Designing a minibinder against a prophage transcriptional regulator

One lysine stands out on our target: it hydrogen-bonds to the starting binder's backbone just where the binder's first helix turns into its second. The target is a putative transcriptional regulator of prophage lambdaCh01, from Clostridia, and the binder is a helical miniprotein of 83 residues. Every structure here is predicted, and every effect on binding is a computational judgment of the modelled interface, not a measurement.

Here is the target: MSKSCRNIYKTSRVNAGFTQEQAAEILTVSVRSLADYETGKRIPSDEVVCAMVRTYDAKHLAYMHLKENTLVGRTYLPDVEFSDIAKSVLKLQKEISDMRKVNDSMIEIACDGIIDEHEEEEWKGIAKEIGDVAGAAMALMFLSNLA

And here is the starting binder: NNKERMARALMYLFAFGISLMFQYGSAEDLIRFLKLIAKLMELFDQGKQGTEEYKETMAEIIELIAKVMRERDERERRRRRRQ

Predicted starting complex, target first:
Amino acid sequence: MSKSCRNIYKTSRVNAGFTQEQAAEILTVSVRSLADYETGKRIPSDEVVCAMVRTYDAKHLAYMHLKENTLVGRTYLPDVEFSDIAKSVLKLQKEISDMRKVNDSMIEIACDGIIDEHEEEEWKGIAKEIGDVAGAAMALMFLSNLA
Amino acid sequence: NNKERMARALMYLFAFGISLMFQYGSAEDLIRFLKLIAKLMELFDQGKQGTEEYKETMAEIIELIAKVMRERDERERRRRRRQ
Repeated sequence: MSKSCRNIYKTSRVNAGFTQEQAAEILTVSVRSLADYETGKRIPSDEVVCAMVRTYDAKHLAYMHLKENTLVGRTYLPDVEFSDIAKSVLKLQKEISDMRKVNDSMIEIACDGIIDEHEEEEWKGIAKEIGDVAGAAMALMFLSNLA
Repeated sequence: NNKERMARALMYLFAFGISLMFQYGSAEDLIRFLKLIAKLMELFDQGKQGTEEYKETMAEIIELIAKVMRERDERERRRRRRQ
């Protein structure tokens, strides 16, 4: 991919095969507004992004829009690694396997009454695992959507 | 402990919900689901799992999942009747 296609809205339009004029007509926005979105001068509203997702058949655009353009999204939505589908599949399988292994261990510990002393570190680890699973799942869904 | 069980349940819920929204949700459903996830993750990071805000956010997520599941099931029933 070239650097000219790094804007998420432009990349999605080009991949869908629309000119700016064609896309602006369907999205019911001016060509100038669409150009402003694609150069980063303005951020499209969620409503315009929904129209783009429908028009371009690009559900990954909704994720990237929120990830890049909101503080909460940048902070809390998981990173998505699109460059290695095999790695994403293996990561998801590993996270699921790790969850099953921990679940079995927790059932055994509950039967034995053993108490875990590192609750704060545990909660941080749990939150990271939640994010890792969500990120891997999103990567798989984005890759399948692009194929 | 209960924290680990809750986190695993949330991980499965998020993975299921993301897959469901991508396969069957509208663009609006997907954006709303992602916003709700981000909010829930923020509340989880802040230790607010027992608050009404957390419970309401979770309820909205579950309701959205149920809505999209009903729409999927209705579409499949209509397809079968036409075949």

That lysine is target K59. Binder helix 1 lies along target M99, M106 and I130, while helix 2 runs from target C50 past L66 to Y76. Each step makes substitutions in the best binder so far, which we call the parent.

We begin with Y12->L + A38->L, which is predicted to be neutral. In helix 1, position 12 gives up target M99 and only grazes I96. In helix 2, the new leucine keeps target L77 and adds V72 and G73. The binder shifts, and we cannot separate the two effects. The parent stays.

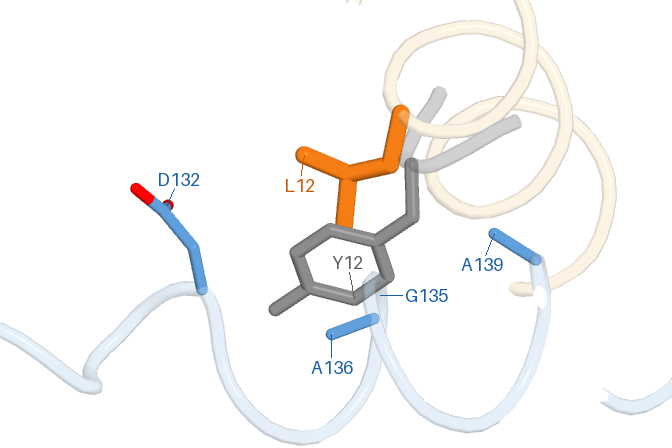
Y12->L near target D132, G135, A136 and A139, with the old side chain overlaid in gray, the new one orange and the target blue. Throughout, dashed lines are the polar contacts of just the one model drawn; the text follows the consensus of the predictions, so the two can differ.

R8->W ranks level with the parent. The arginine in helix 1 lies against target M99, V102, N103 and M106, whereas the tryptophan finds no lasting partner. The binder moves, and its F22 leaves target M141. These losses do not explain the unchanged ranking, and we keep the parent.

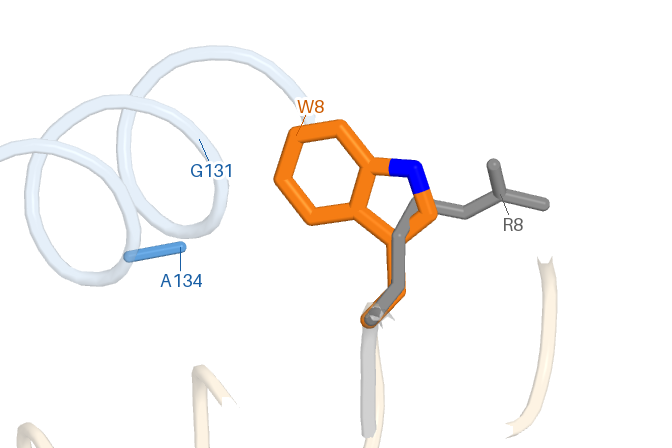
R8->W, overlaid in the new pose, with target G131 and A134.

With I37->M + A38->G, no change in affinity is expected. Neither side chain at position 37 in helix 2 engages the target steadily, and glycine trades alanine's contact with target L77 for a light touch on V72. The binder sits differently, so its placement may be loosely defined. Neither substitution is kept.

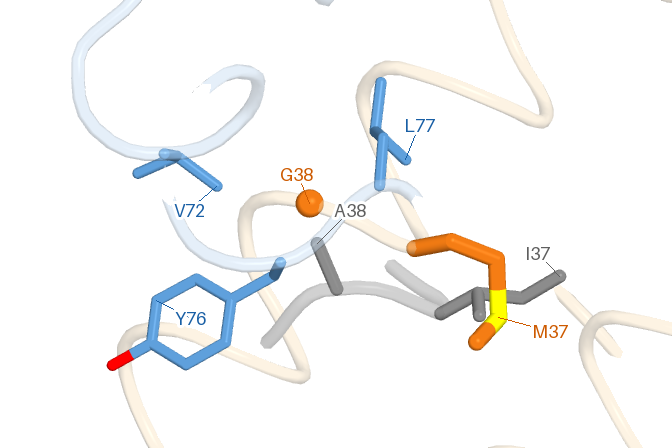
I37->M + A38->G with target V72, Y76 and L77.

A27->M + L30->Q is predicted to be deleterious. At the start of helix 2, the parent's alanine fits against target C50 and V53, and its leucine against target K59 and A62. The variant cannot be placed reliably. Crowding by methionine or burial of a polar amide could be responsible, and we drop both.

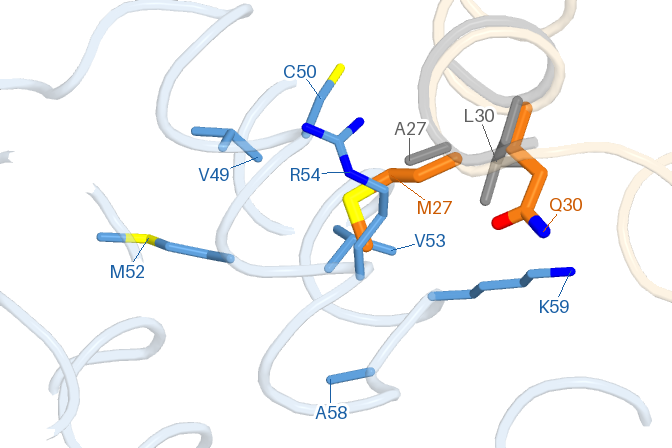
A27->M + L30->Q, laid onto the parent's pose, with target C50, V53 and K59.

The next step, A7->V + Y12->F, is computed to be neutral. In the parent, these helix 1 positions meet target I126 and M99, respectively. The variant's placement is uncertain, so we cannot tell what the branched valine or the missing hydroxyl does. The parent stands.

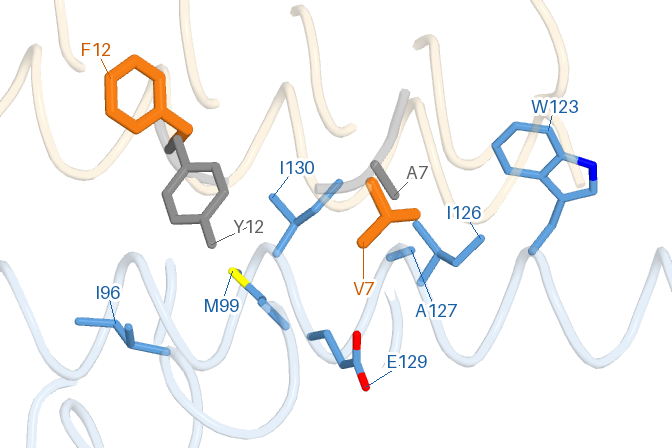
A7->V + Y12->F, laid onto the parent's pose, with target M99, I126 and I130.

L10->K + F22->K ranks about the same as the parent. The binder adopts another pose, with position 10 moving from target I130 to L143, and position 22 from target K59, M141 and F142 to F82. Its hydrogen bond to target K59 survives, as a bond made by the backbone can when the side chain changes. We keep neither lysine.

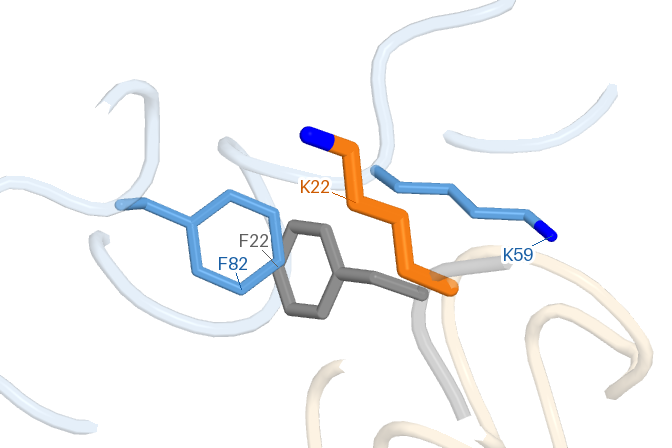
F22->K, overlaid in the new pose, with target K59 and F82.

For E4->Y, the prediction is neither gain nor loss. The glutamate, early in helix 1, only brushes target V102, while the tyrosine rests on target M106 and W123 in a shifted pose. A ring suits such neighbors, but the ranking does not reflect it, and glutamate stays.

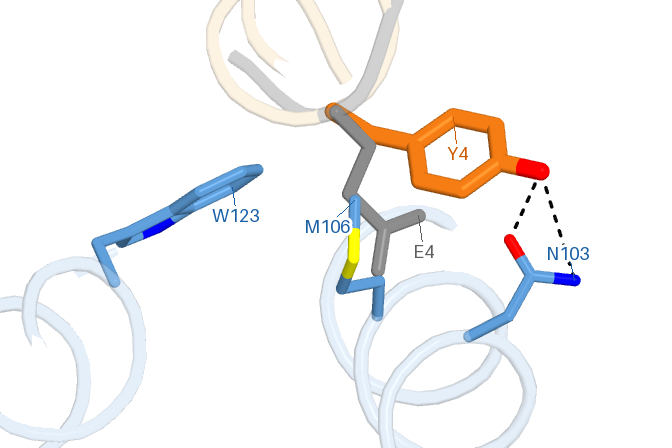
E4->Y, overlaid in the new pose, with target N103, M106 and W123.

I37->W is predicted to be beneficial. The isoleucine has no stable partner, and even the tryptophan just grazes target I130. However, the binder shifts, and the backbone of its M21 gains a hydrogen bond to target K59. The large ring may therefore act indirectly, by changing how the helices sit. This becomes the parent.

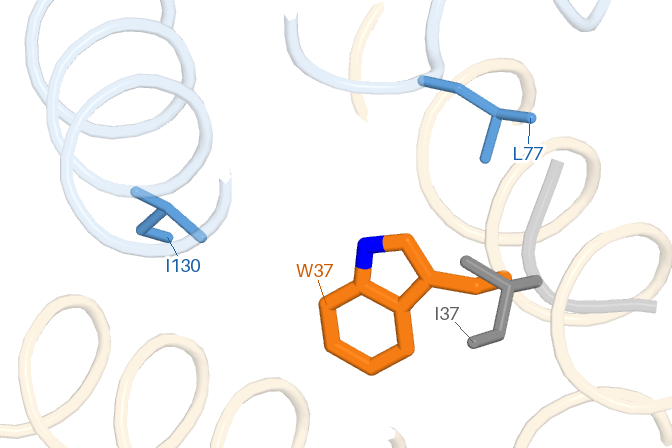
I37->W with target L77 and I130.

L34->Y is expected to reduce affinity. The leucine, in the middle of helix 2's binding face, nestles against target Y63 and L66. With tyrosine there is no dependable pose. Perhaps a rigid ring with a polar tip fits this nonpolar spot poorly, and leucine remains.

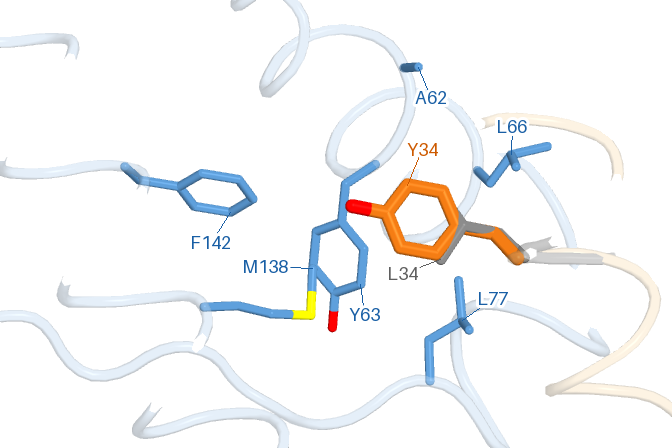
L34->Y with target A62, Y63, L66 and L77.

F44->T leaves the ranking essentially unchanged. Late in helix 2, the phenylalanine touches target W123, and the small threonine has no consistent contact. As the binder shifts, its I31 picks up target V49. The ring appears dispensable here, though we stay with the parent.

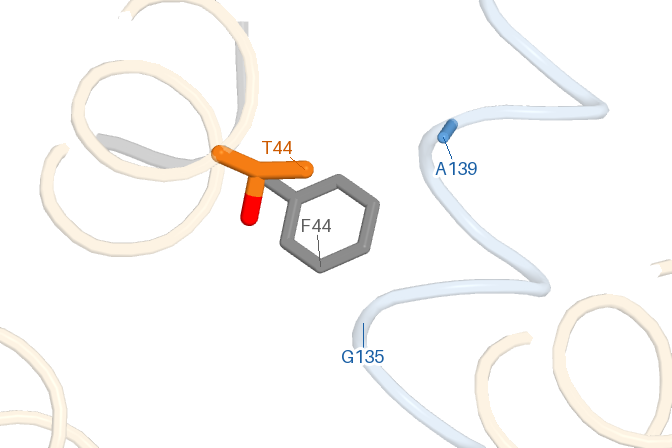
F44->T, overlaid in the new pose, with target G135 and A139.

Y24->R + L30->Y gives a predicted loss. The parent's Y24, ending helix 1, has no regular partner, while its L30 lies against target K59 and A62. The variant cannot be placed with confidence and is dropped. Both replacements of L30 have now ranked lower, which suggests that leucine matters, although neither was made alone.

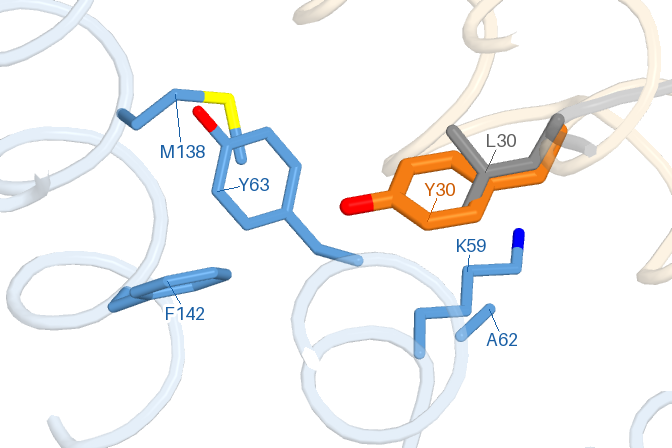
L30->Y with target K59, A62 and Y63.

R8->A + F16->Y is computed to be favorable. Position 8 exchanges the salt bridge it makes with target D98 in this parent for contact with target W123. Position 16, previously unengaged, now meets target M99. The binder shifts so that its N2 hydrogen-bonds to the backbone of target D112 and touches G113, and binder R5 reaches target I115. Reseating helix 1 may explain the gain, but neither substitution can take sole credit. Both go forward.

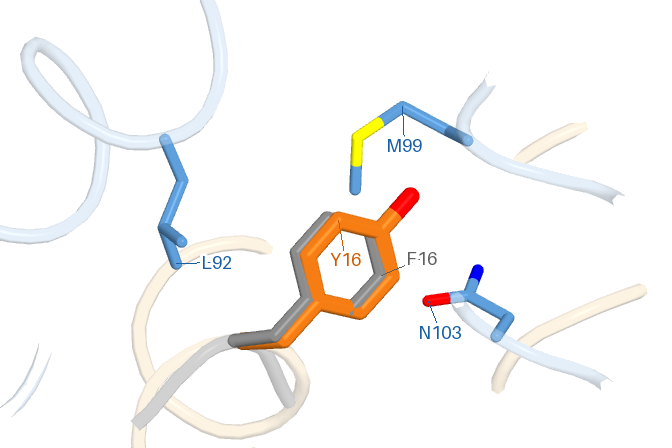
F16->Y, overlaid in the new pose, with target L92, M99 and N103.

A7->I is predicted to make no real difference. The alanine now skims target F142 and L143, and isoleucine makes fuller contact with both. More nonpolar contact at this point on helix 1 seems to add little, so alanine stays.

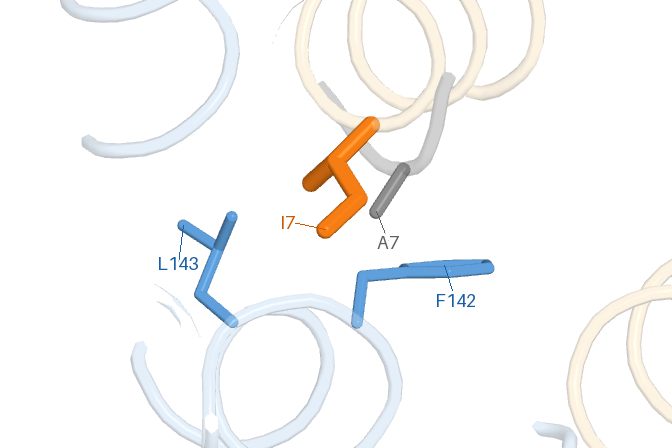
A7->I with target F142 and L143.

Y16->L ranks alongside the parent. The side chain moves from target M99 to Q93, and binder F44 gains target L146. We retain tyrosine, but this suggests that the earlier predicted gain does not depend strictly on its ring or hydroxyl.

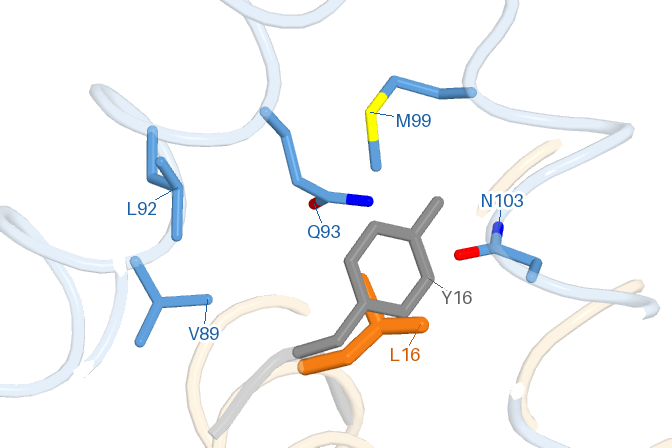
Y16->L with target V89, L92, Q93, M99 and N103.

The computed effect of R72->H is neutral. Neither residue at this helix 3 position holds on to the target. Elsewhere, binder A9 loses target W123 and binder Y12 loses target L92, at no evident cost. The parent is unchanged.

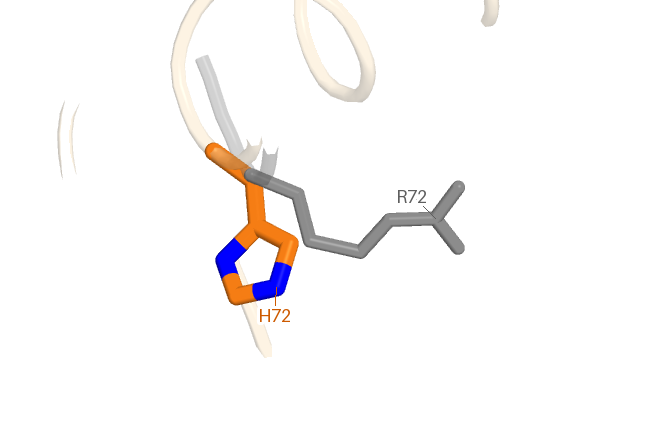
R72->H, overlaid in the new pose, with no target residue close enough to draw.

I62->K brings a predicted gain. From helix 3, both side chains lie against target I107, a contact that lysine's long hydrocarbon stem can supply. Binder M58 now joins in on the same residue. Helix 3 may be settling more closely, though the contacts give only a partial explanation. The lysine is carried forward.

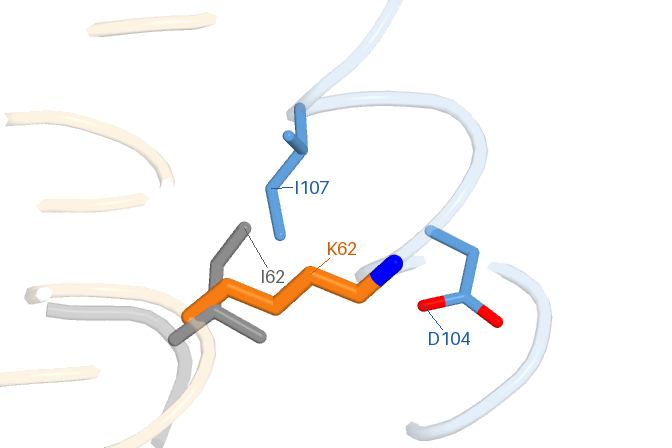
I62->K with target D104 and I107.

S19->V + I31->M is expected to enhance affinity. In helix 1, serine touches target V89, and valine adds I85 and A86, a nonpolar patch that suits it. In helix 2, the flexible methionine keeps isoleucine's contacts with target D46, V49, C50, A62 and L66 and extends to H65. Meanwhile, binder L10 and M11 release target F142, and binder F14 releases target M138. Either substitution could drive the gain, and both enter the parent.

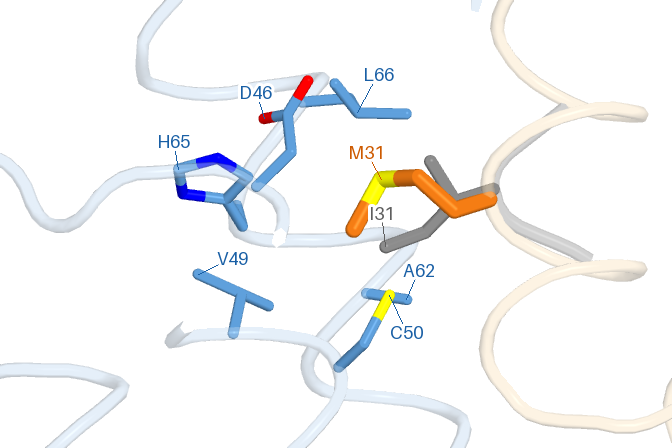
I31->M with target D46, V49, C50, A62, H65 and L66.

A38->L, this time alone, ranks higher and is kept. Alanine reaches target V72 and L77, and leucine adds L66, G73 and Y76, apparently filling a nonpolar hollow. Binder W37 also gains target Y76, and binder E42 gains target V72. The same substitution was part of a neutral pair in the first step, where Y12->L may have masked it, or the earlier pose may have been unable to benefit.

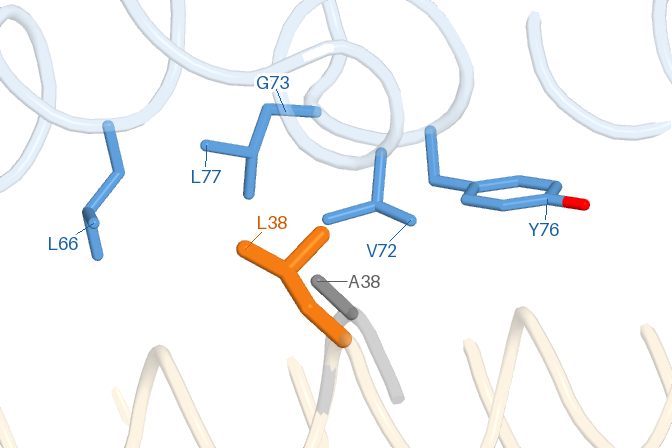
A38->L with target L66, V72, G73, Y76 and L77.

The best design overall carries R8->A + F16->Y + S19->V + I31->M + I37->W + A38->L + I62->K. It ranks far higher than the starting binder, and its interface is predicted with confidence.

Here is its sequence: NNKERMAAALMYLFAYGIVLMFQYGSAEDLMRFLKLWLKLMELFDQGKQGTEEYKETMAEIKELIAKVMRERDERERRRRRRQ

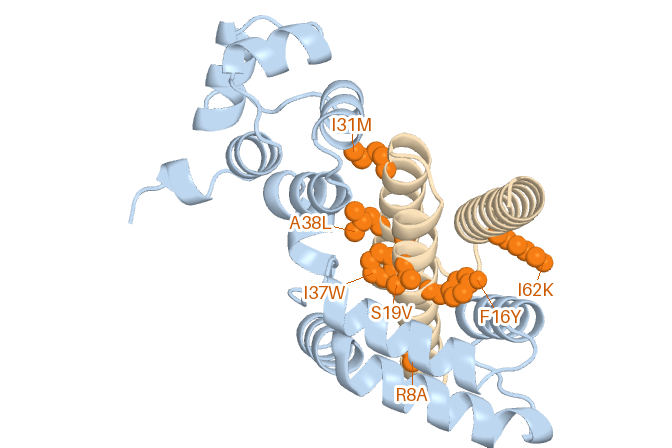
The whole final complex, with the target pale blue, the binder pale orange and the substituted side chains as orange spheres.

So what does this target want? The predictions favor a nonpolar stripe along binder helix 2, running from target C50 past A62 and L66 to Y76 and L77. It has a small alanine at 27, leucines at 30, 34 and 38, methionine at 31 and a large tryptophan at 37. Along its edge, binder E28 and K35 form salt bridges with target R54 and D46, respectively, and the backbone of binder M21, F22 and G25 holds target K59. These polar contacts are modelled features that no step isolates.

On helix 1, the favored design has alanine at 8, tyrosine at 16, where leucine ranks similarly, and valine at 19 against target I85, A86 and V89. Binder Y12 lies among target L92, M106, I126 and I130 and hydrogen-bonds to N103. On helix 3, the predictions prefer lysine to isoleucine at 62, beside target I107.

They argue against tyrosine at binder position 34 and, less certainly because the substitutions came in pairs, against glutamine or tyrosine at 30, methionine at 27 and arginine at 24. Extra bulk at binder positions 4 and 7 brings no predicted benefit, so a new contact has to be judged together with the way the whole binder sits.